Researcher: A tyrosine sits in a loop at this site on the phosphate ABC transporter substrate-binding protein, with a glutamate close by.

The target is MNGCDSSGGGRSTSPLTQGVNTREVMSNPLAFPMYAINRADTDALWRAVQHLLAERGVPVSEGVPDDSLLAHWQQPGLVLSQTCGYPLMTQLPDVQVVGCFHYQAPGCEAFYYRSLLVTRAQKRSRTLADFRGRWAVCNSADSQSGYHALRKKVAPLAPDGHYFARTTFSGSHRQSLIDLKEGKGDIAAIDCVTYALLQRHEPALLDGLAAIDSTPLTPGLPLITAHNTSPETLSTIRDALNTLVNAPQYRDVCKAVLIGGFSVVTRQSYSVLLD

The starting minibinder is SIKVDVKELKTAREVARNLRRILKLDDPEREVDEIVARFSPEEAVELLELILPRLAQRSENPHYGELFRYLVDKYVLGGEGRGFGRFNRILARR

Backbone model:
């Protein structure tokens, strides 16, 4: 249930102390689950956004529900989280799109991103056409970057609809890369932002692998809020994110997670994924 | 087929439906700039949201890619390649 990978998910424990919610378990979640490769960096982003929202009268809590990312994204009190474009368009009809960050990673252009097609390095001079009948490993079946982008990329090469002889699901982009190294797959589509973060924090994981191609650009992972978030609160969230990416005091926080900008977009931008 | 003067298209959706025609004009970049300039800020943002994803998907094609990168640089990044977030230059016209 993960259109893009959630990375080893350290949720910071929040010391919420206001006592205002003594009789209810309602929460106002803020979370960044999709690119949480480094816990300290993700925690710093969380605190920066929490601070900016608190200044504007929008309290938040932390936590991704134990049972699923899909349940997390559907919480009625959700203030801000990040999801994948494919689940957004196929499983989350009621959430509102806040916008999309611009990531500073190879393969990204403004708020657009792509997948890298990764293979074992011995195959670096091969083309995608050479992988007909081979083994694809994908993170999950609802992943835009890890599954659907790959299927769309190979479709012109497979008029009969059967390009790979085998497709397996590893559970995460990180695990797909491990599977490639262990011979449990020949090719994988990997979110280019995740790849860049792994290169920074776990470069040994990428030893013996090479990117040989990429998928077309699509809008990046949407930031979302709950169905019932008021237009006033939505505008406040967008203002907080604009401040985050433009204010000098948050420059290092943003750079640590590869954030270089933010654009307000709506669900309309993601309609292209259903073509 | 009816020849539609791009300068007379009135809505973001009308312009988006004519994207292929715009790409065949002598200067697609100027044509889109002129449309963005005459549209309200809200309509201009809607136009860009409708056409940028379609251009991005085919950005390996030189015509689509050149227009995509021009519009991104000018309207999304602010013309200097910096991450200004959202369509700030269009909205700043208010």
């Amino acid at each position: 249930m993960n259109g893009c990978d959630s990375s080893g998910g350290g949720r910071s424990t929040s010391p919420l102390t206001q006592g205002v919610n003594t009789r209810e378990v309602m929460s106002n979640p803020l979370a960044f689950p999709m690119y949480a490769i480094n816990r300290a960096d993700t925690d710093a982003l969380w605190r920066a956004v929490q601070h900016l929202l608190a200044e504007r009268g929008v309290p938040v809590s932390e936590g991704v529900p134990d049972d699923s990312l899909l349940a997390h994204w559907q919480q009625p009190g959700l203030v801000l989280s990040q999801t994948c474009g494919y689940p957004l368009m196929t499983q989350l009809p009621d959430v509102q799109v806040v916008g999309c960050f611009h990531y500073q990673a190879p393969g990204c252009e403004a708020f657009y991103y792509r997948s890298l097609l990764v293979t074992r390095a011995q195959k670096r001079s091969r083309t995608l056409a050479d992988f007909r009948g081979r083994w694809a490993v994908c993170n999950s079946a609802d992943s835009q970057s890890g599954y659907h982008a790959l299927r769309k990329k190979v479709a012109p090469l497979a008029p009969d609809g059967h390009y790979f002889a085998r497709t397996t699901f590893s559970g995460s982009h990180r695990q797909s890369l491990i599977d490639l190294k262990e011979g449990k797959g020949d090719i994988a589509a990997i979110d280019c932002v995740t790849y860049a973060l792994l290169q920074r924090h776990e470069p040994a994981l990428l030893d013996g692998l090479a990117a040989i191609d990429s998928t077309p650009l699509t809008p990046g992972l949407p930031l979302i809020t709950a169905h019932n978030t008021s237009p006033e609160t939505l505008s406040t969230i967008r203002d907080a994110l604009n401040t985050l990416v433009n204010a000098p005091q948050y420059r290092d926080v943003c750079k640590a997670v590869l954030i270089g900008g933010f654009s307000v977009v709506t669900r309309q931008s993601y309609s292209v994924l259903l073509d | 087929s009816i020849k539609v003067d791009v300068k007379e298209l009135k809505t973001a959706r009308e312009v988006a439906r004519n994207l292929r025609r715009i790409l065949k004009l002598d200067d697609p970049e100027r044509e889109v700039d002129e449309i963005v300039a005459r549209f309200s800020p809200e309509e201009a943002v809607e136009l860009l949201e409708l056409i940028l994803p379609r251009l991005a998907q085919r950005s390996e094609n030189p015509h689509y890619g050149e227009l995509f990168r021009y519009l991104v640089d000018k309207y999304v990044l602010g013309g200097e390649g910096r991450g200004f977030g959202r369509f700030n230059r269009i909205l700043a016209r208010r």

Modeller: That is the target's Y112, near its E109. Residues numbered above 100 here are the target's, and the rest are the binder's. All structures and outcomes are computed, and none is confirmed by experiment.

Researcher: P53 in helix 3 rests against S269 and V272, S59 grazes L217, and R86 has no steady contact. Briefly: P53→L + S59→I + R86→H and binding?

Modeller: Predicted binding is greatly impaired. L53 meets P219 and V272, and I59 meets L217, but L77 loses A110. Bulkier side chains may shift the binder, though no edit is isolated.

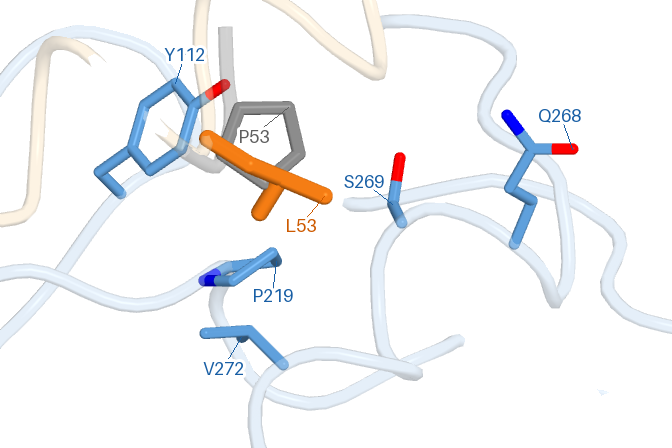
P53→L near P219, S269 and V272, with the old side chain gray, the new one orange and the target blue. The close-ups each come from a single predicted structure, whose polar contacts are dashed; the description keeps to bonds found in a majority of the models.

Researcher: Q57 touches V272, R69 forms a salt bridge with E109, and F84 brushes N242, N246 and F262. Is Q57→F + R69→F + F84→L a gain-of-affinity combination?

Modeller: No, predicted affinity drops sharply. The candidate has no reliable placement, and losing the salt bridge may contribute.

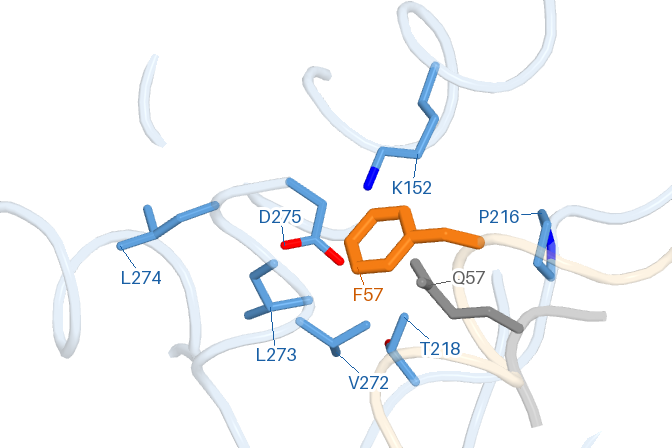
Q57→F, overlaid on the earlier pose, near K152, P216 and V272.

Researcher: P62 in helix 4 makes no lasting contact. How would binding shift with P62→K?

Modeller: It would probably strengthen, making this the best design so far. K62 also stays off the target, so contacts don't explain the gain. Replacing proline may help the helix.

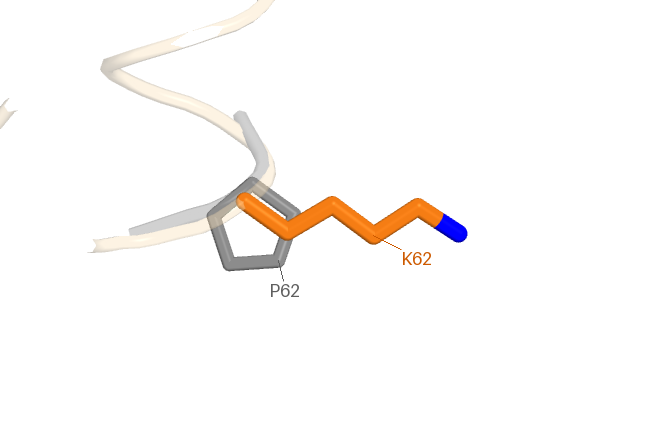
P62→K, with no target residue close enough to draw.

Researcher: R54 grazes V272, A56 nestles against Y112 and L217, and L91 touches V264. What about R54→Y + A56→M + L91→I?

Modeller: Modelled binding is far weaker, with no trustworthy pose. Methionine may be too large for alanine's space.

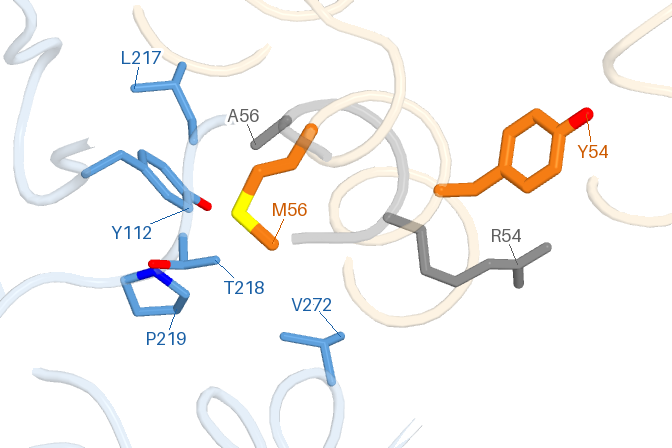
A56→M + R54→Y near Y112, L217 and V272.

Researcher: The loop residue F84 now lies against V245 and N246. Does F84→R raise affinity?

Modeller: No, predicted affinity is about unchanged, so F84 stays. R84 leaves the target and N88 loses its hydrogen bonds to the F262 and V264 backbone, suggesting these contacts are dispensable.

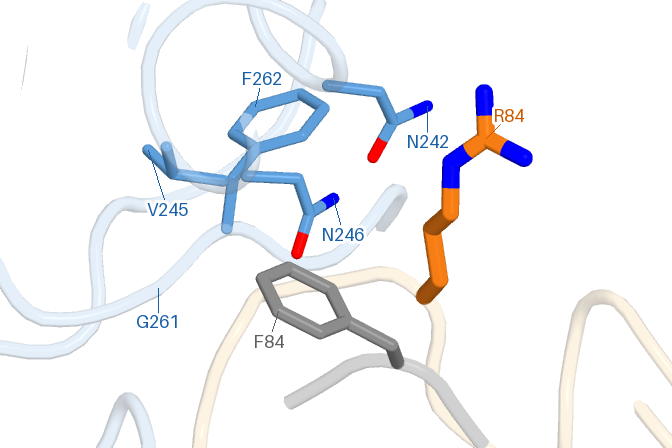
F84→R near V245, N246 and F262.

Researcher: E49 in helix 3 hydrogen-bonds to S269 and to T266, including its backbone. How would binding respond to E49→L?

Modeller: It would likely weaken greatly. Leucine only skims T266, Q268 and S269 and cannot hydrogen-bond through its side chain, so this spot probably needs a polar partner.

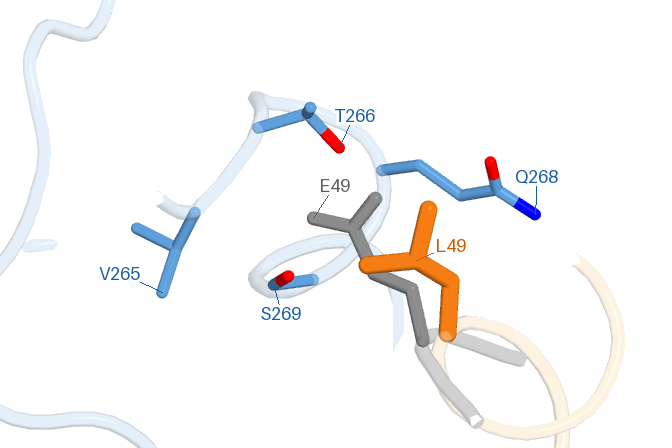
E49→L beside T266, Q268 and S269.

Researcher: A56 and helix 4's F68 share Y112 and L217, F68 also touches E109, and F84 meets V245 and N246. Briefly: A56→T + F68→Y + F84→Q?

Modeller: Expected binding is badly impaired, and the placement is uncertain. A branched threonine and an added hydroxyl might crowd the hydrophobic patch.

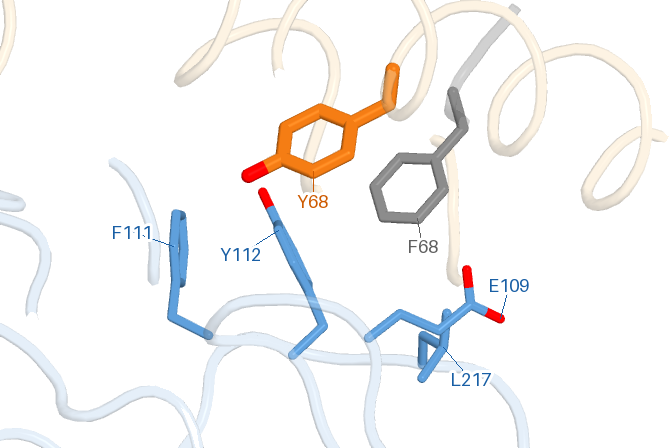
F68→Y, overlaid on the earlier pose, near E109, Y112 and L217.

Researcher: P53 contacts S269 and V272, while A56 and F68 cover Y112 and L217. Does P53→Y + A56→I + F68→L gain affinity?

Modeller: No, computed affinity falls steeply, again without a dependable pose. Every candidate enlarging A56 has failed this way, suggesting little room, though other edits always came along.

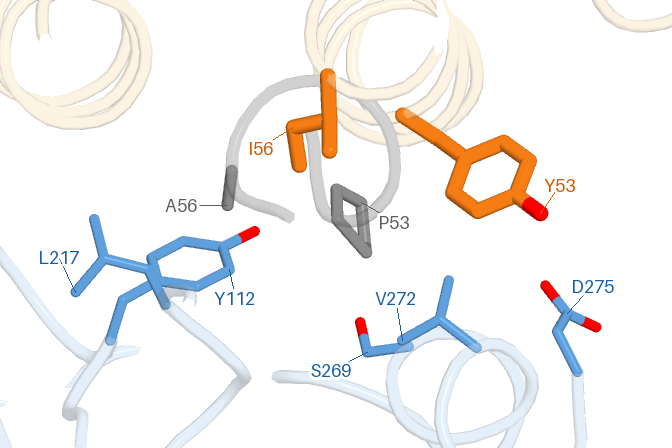
P53→Y + A56→I, overlaid on the earlier pose, near Y112, L217 and V272.

Researcher: E49 bonds to T266 and S269, L52 grazes Y112, and L91 touches V264. Where would E49→H + L52→M + L91→Q take binding?

Modeller: It would probably not shift, and the edits are dropped. H49 hydrogen-bonds to S269 and leans on V265, while M52 and Q91 keep the old contacts. Position 49 apparently needs polarity more than negative charge.

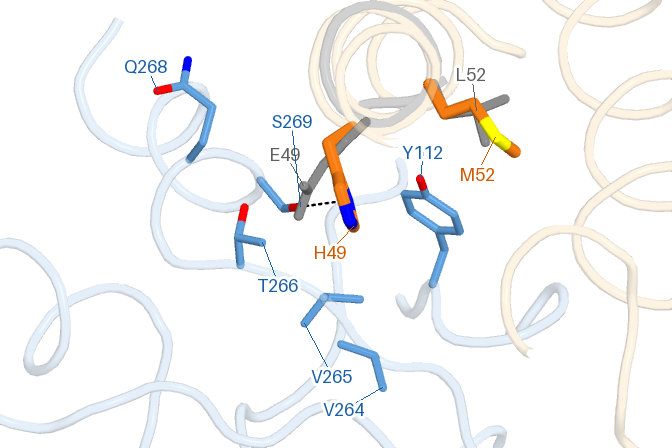
E49→H + L52→M near Y112, V265 and S269.

Researcher: Besides E49's bonds to T266 and S269, S59 skims R114 and L217, and N88 bonds to N242 and the F262 and V264 backbone. What of E49→D + S59→D + N88→H?

Modeller: Predicted binding suffers heavily. D49 still bonds to T266 and S269, but loses its packing and the backbone bond, perhaps for lack of reach. D59 pairs with R114 yet approaches the like-charged E109, and H88 merely brushes V264. Any could be responsible.

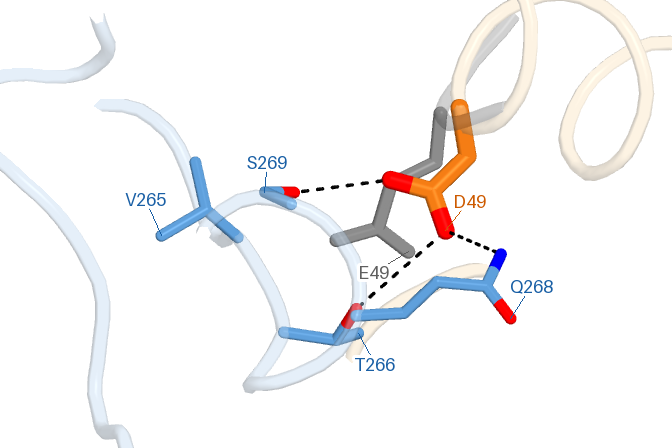
E49→D beside T266, Q268 and S269.

Researcher: F68 spans E109, Y112 and L217. Does F68→L alone improve affinity?

Modeller: No, it greatly reduces predicted affinity. L68 keeps only Y112. New bonds form to the L217 and V272 backbone, but E49 loses S269 and the T266 backbone, and L50 leaves Q268. The broad ring probably seats the whole binder.

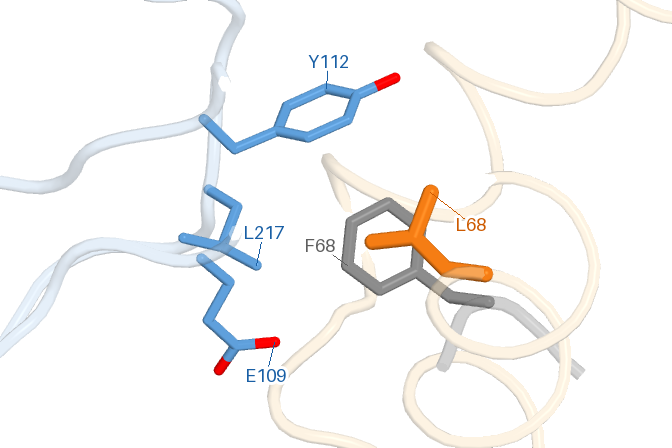
F68→L near E109, Y112 and L217.

Researcher: R69 in helix 4 pairs with E109. How would binding move with R69→Q?

Modeller: It would likely be much weaker. Glutamine hardly reaches E109, and being neutral, it cannot replace a salt bridge.

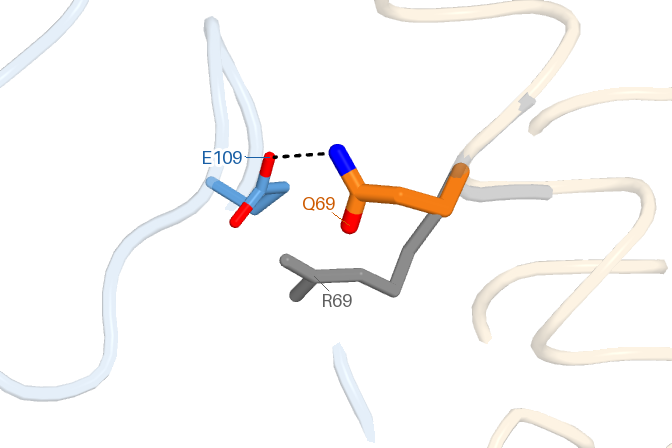
R69→Q beside E109.

Researcher: Briefly, for the same arginine facing E109: R69→L?

Modeller: Modelled binding is severely impaired. Leucine rests against E109 without balancing its charge, which is the likely problem. Meanwhile E60 pairs with K153 but nears the acidic D213.

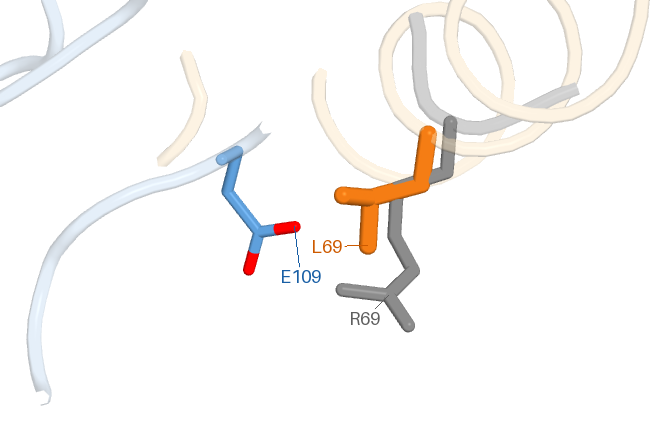
R69→L beside E109.

Researcher: V72 in helix 4 just reaches A110. Is V72→I a gain-of-affinity edit?

Modeller: No, expected affinity is much the same, so valine stays. I72 fits against A110 and Y112, and Q57 bonds to K152. The extra carbon seems tolerated but unnecessary.

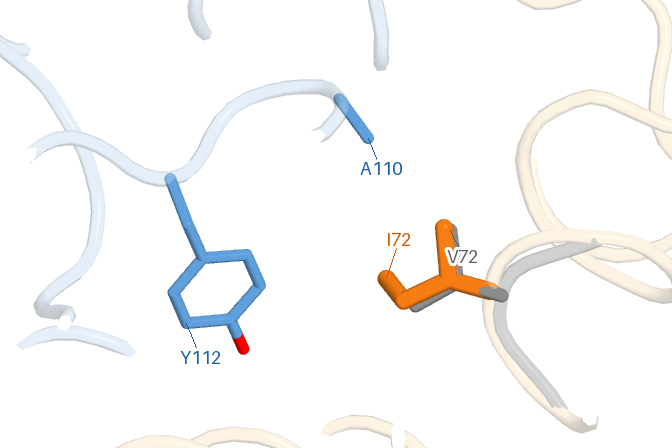
V72→I near A110 and Y112.

Researcher: V45 in helix 3 and R86 in the loop lack steady contacts, while F84 touches V245 and N246. How would binding shift with V45→F + F84→R + R86→Y?

Modeller: It would probably strengthen, and this becomes the best design so far. F45 lies against T266, while R84 and Y86 stay off the target. N88 loses its backbone bonds, but F87 settles against F111 and V265 and forms a backbone-to-backbone hydrogen bond with V264. F84→R alone made little difference, so the new aromatic packing may explain the gain, though no edit can take sole credit.

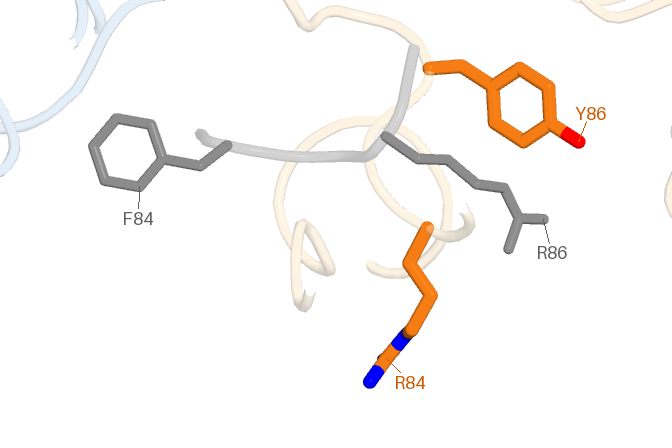
F84→R + R86→Y, with the old binder overlaid on the new pose and no target residue close enough to draw.

Researcher: L50 touches Q268, F68 spans E109, Y112 and L217, and V72 grazes A110. What does L50→V + F68→Y + V72→I do?

Modeller: It impairs predicted binding. V50 keeps Q268, I72 meets A110 and Y112, and N88 regains its backbone bonds. However, Y68 loses E109, A56 loses L217 and F87 loses F111. V72→I was harmless earlier, so suspicion falls on the other edits.

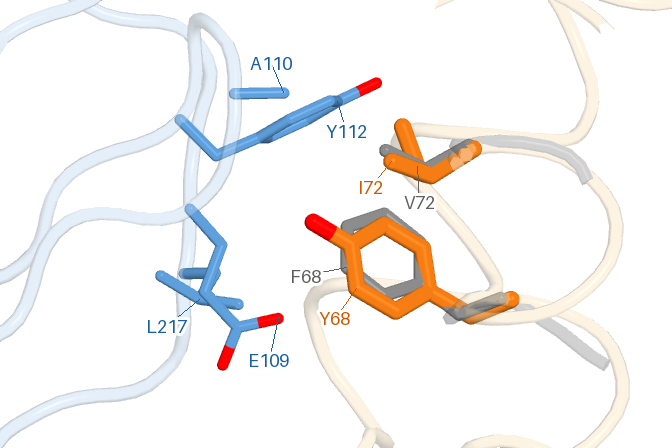
F68→Y + V72→I near E109, A110, Y112 and L217.

Researcher: L50 meets Q268, F68 covers Y112 and L217, and R69 pairs with E109 near R114. Does L50→E + F68→V + R69→K increase affinity?

Modeller: No, predicted affinity is far lower. E50 hydrogen-bonds to Q268, but V68 only skims L217, K69 has no steady partner, and F87 loses its bond to V264. A smaller residue at 68 probably hurts again, and positive charge alone may not suffice at 69.

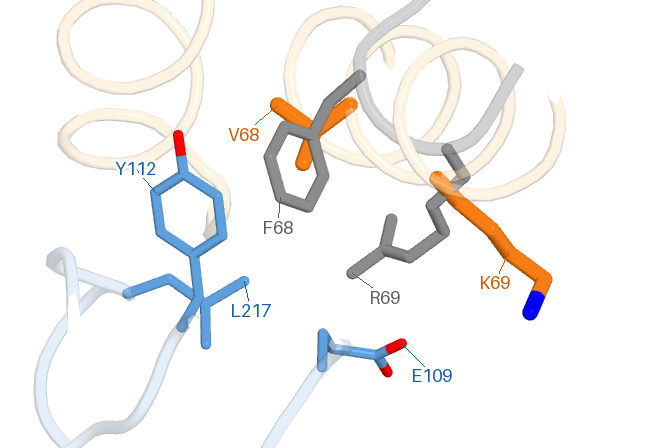
F68→V + R69→K near E109, Y112 and L217.

Researcher: Which design is best overall?

Modeller: The one carrying V45→F + P62→K + F84→R + R86→Y. It has a confidently modelled interface and is predicted to bind far better than the start.

Its sequence is SIKVDVKELKTAREVARNLRRILKLDDPEREVDEIVARFSPEEAFELLELILPRLAQRSENKHYGELFRYLVDKYVLGGEGRGRGYFNRILARR

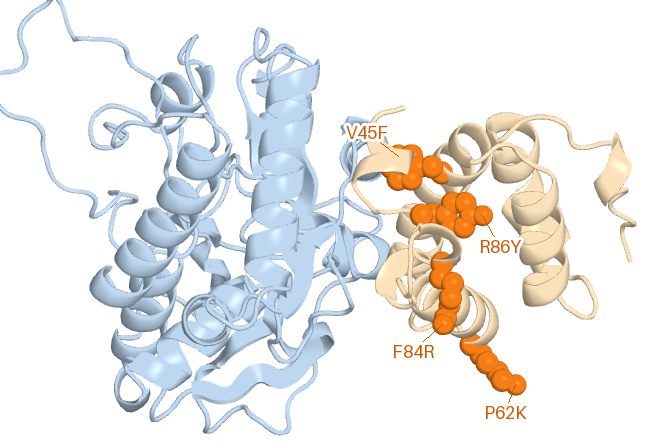
The final complex, with the target pale blue, the binder pale orange and the changed side chains as orange spheres.

Researcher: What does this target want from a binder?

Modeller: The predictions favor phenylalanine at 68 against Y112 and L217, arginine at 69 paired with E109, and a polar side chain with enough reach at 49, such as glutamate, for T266 and S269. They also favor lysine over proline at 62, away from the target. With less certainty, they support compact residues at 53 and 56, F45 against T266, and F87 against F111 and V265. They argue against shrinking F68, neutralizing R69, making 49 hydrophobic or crowding position 56.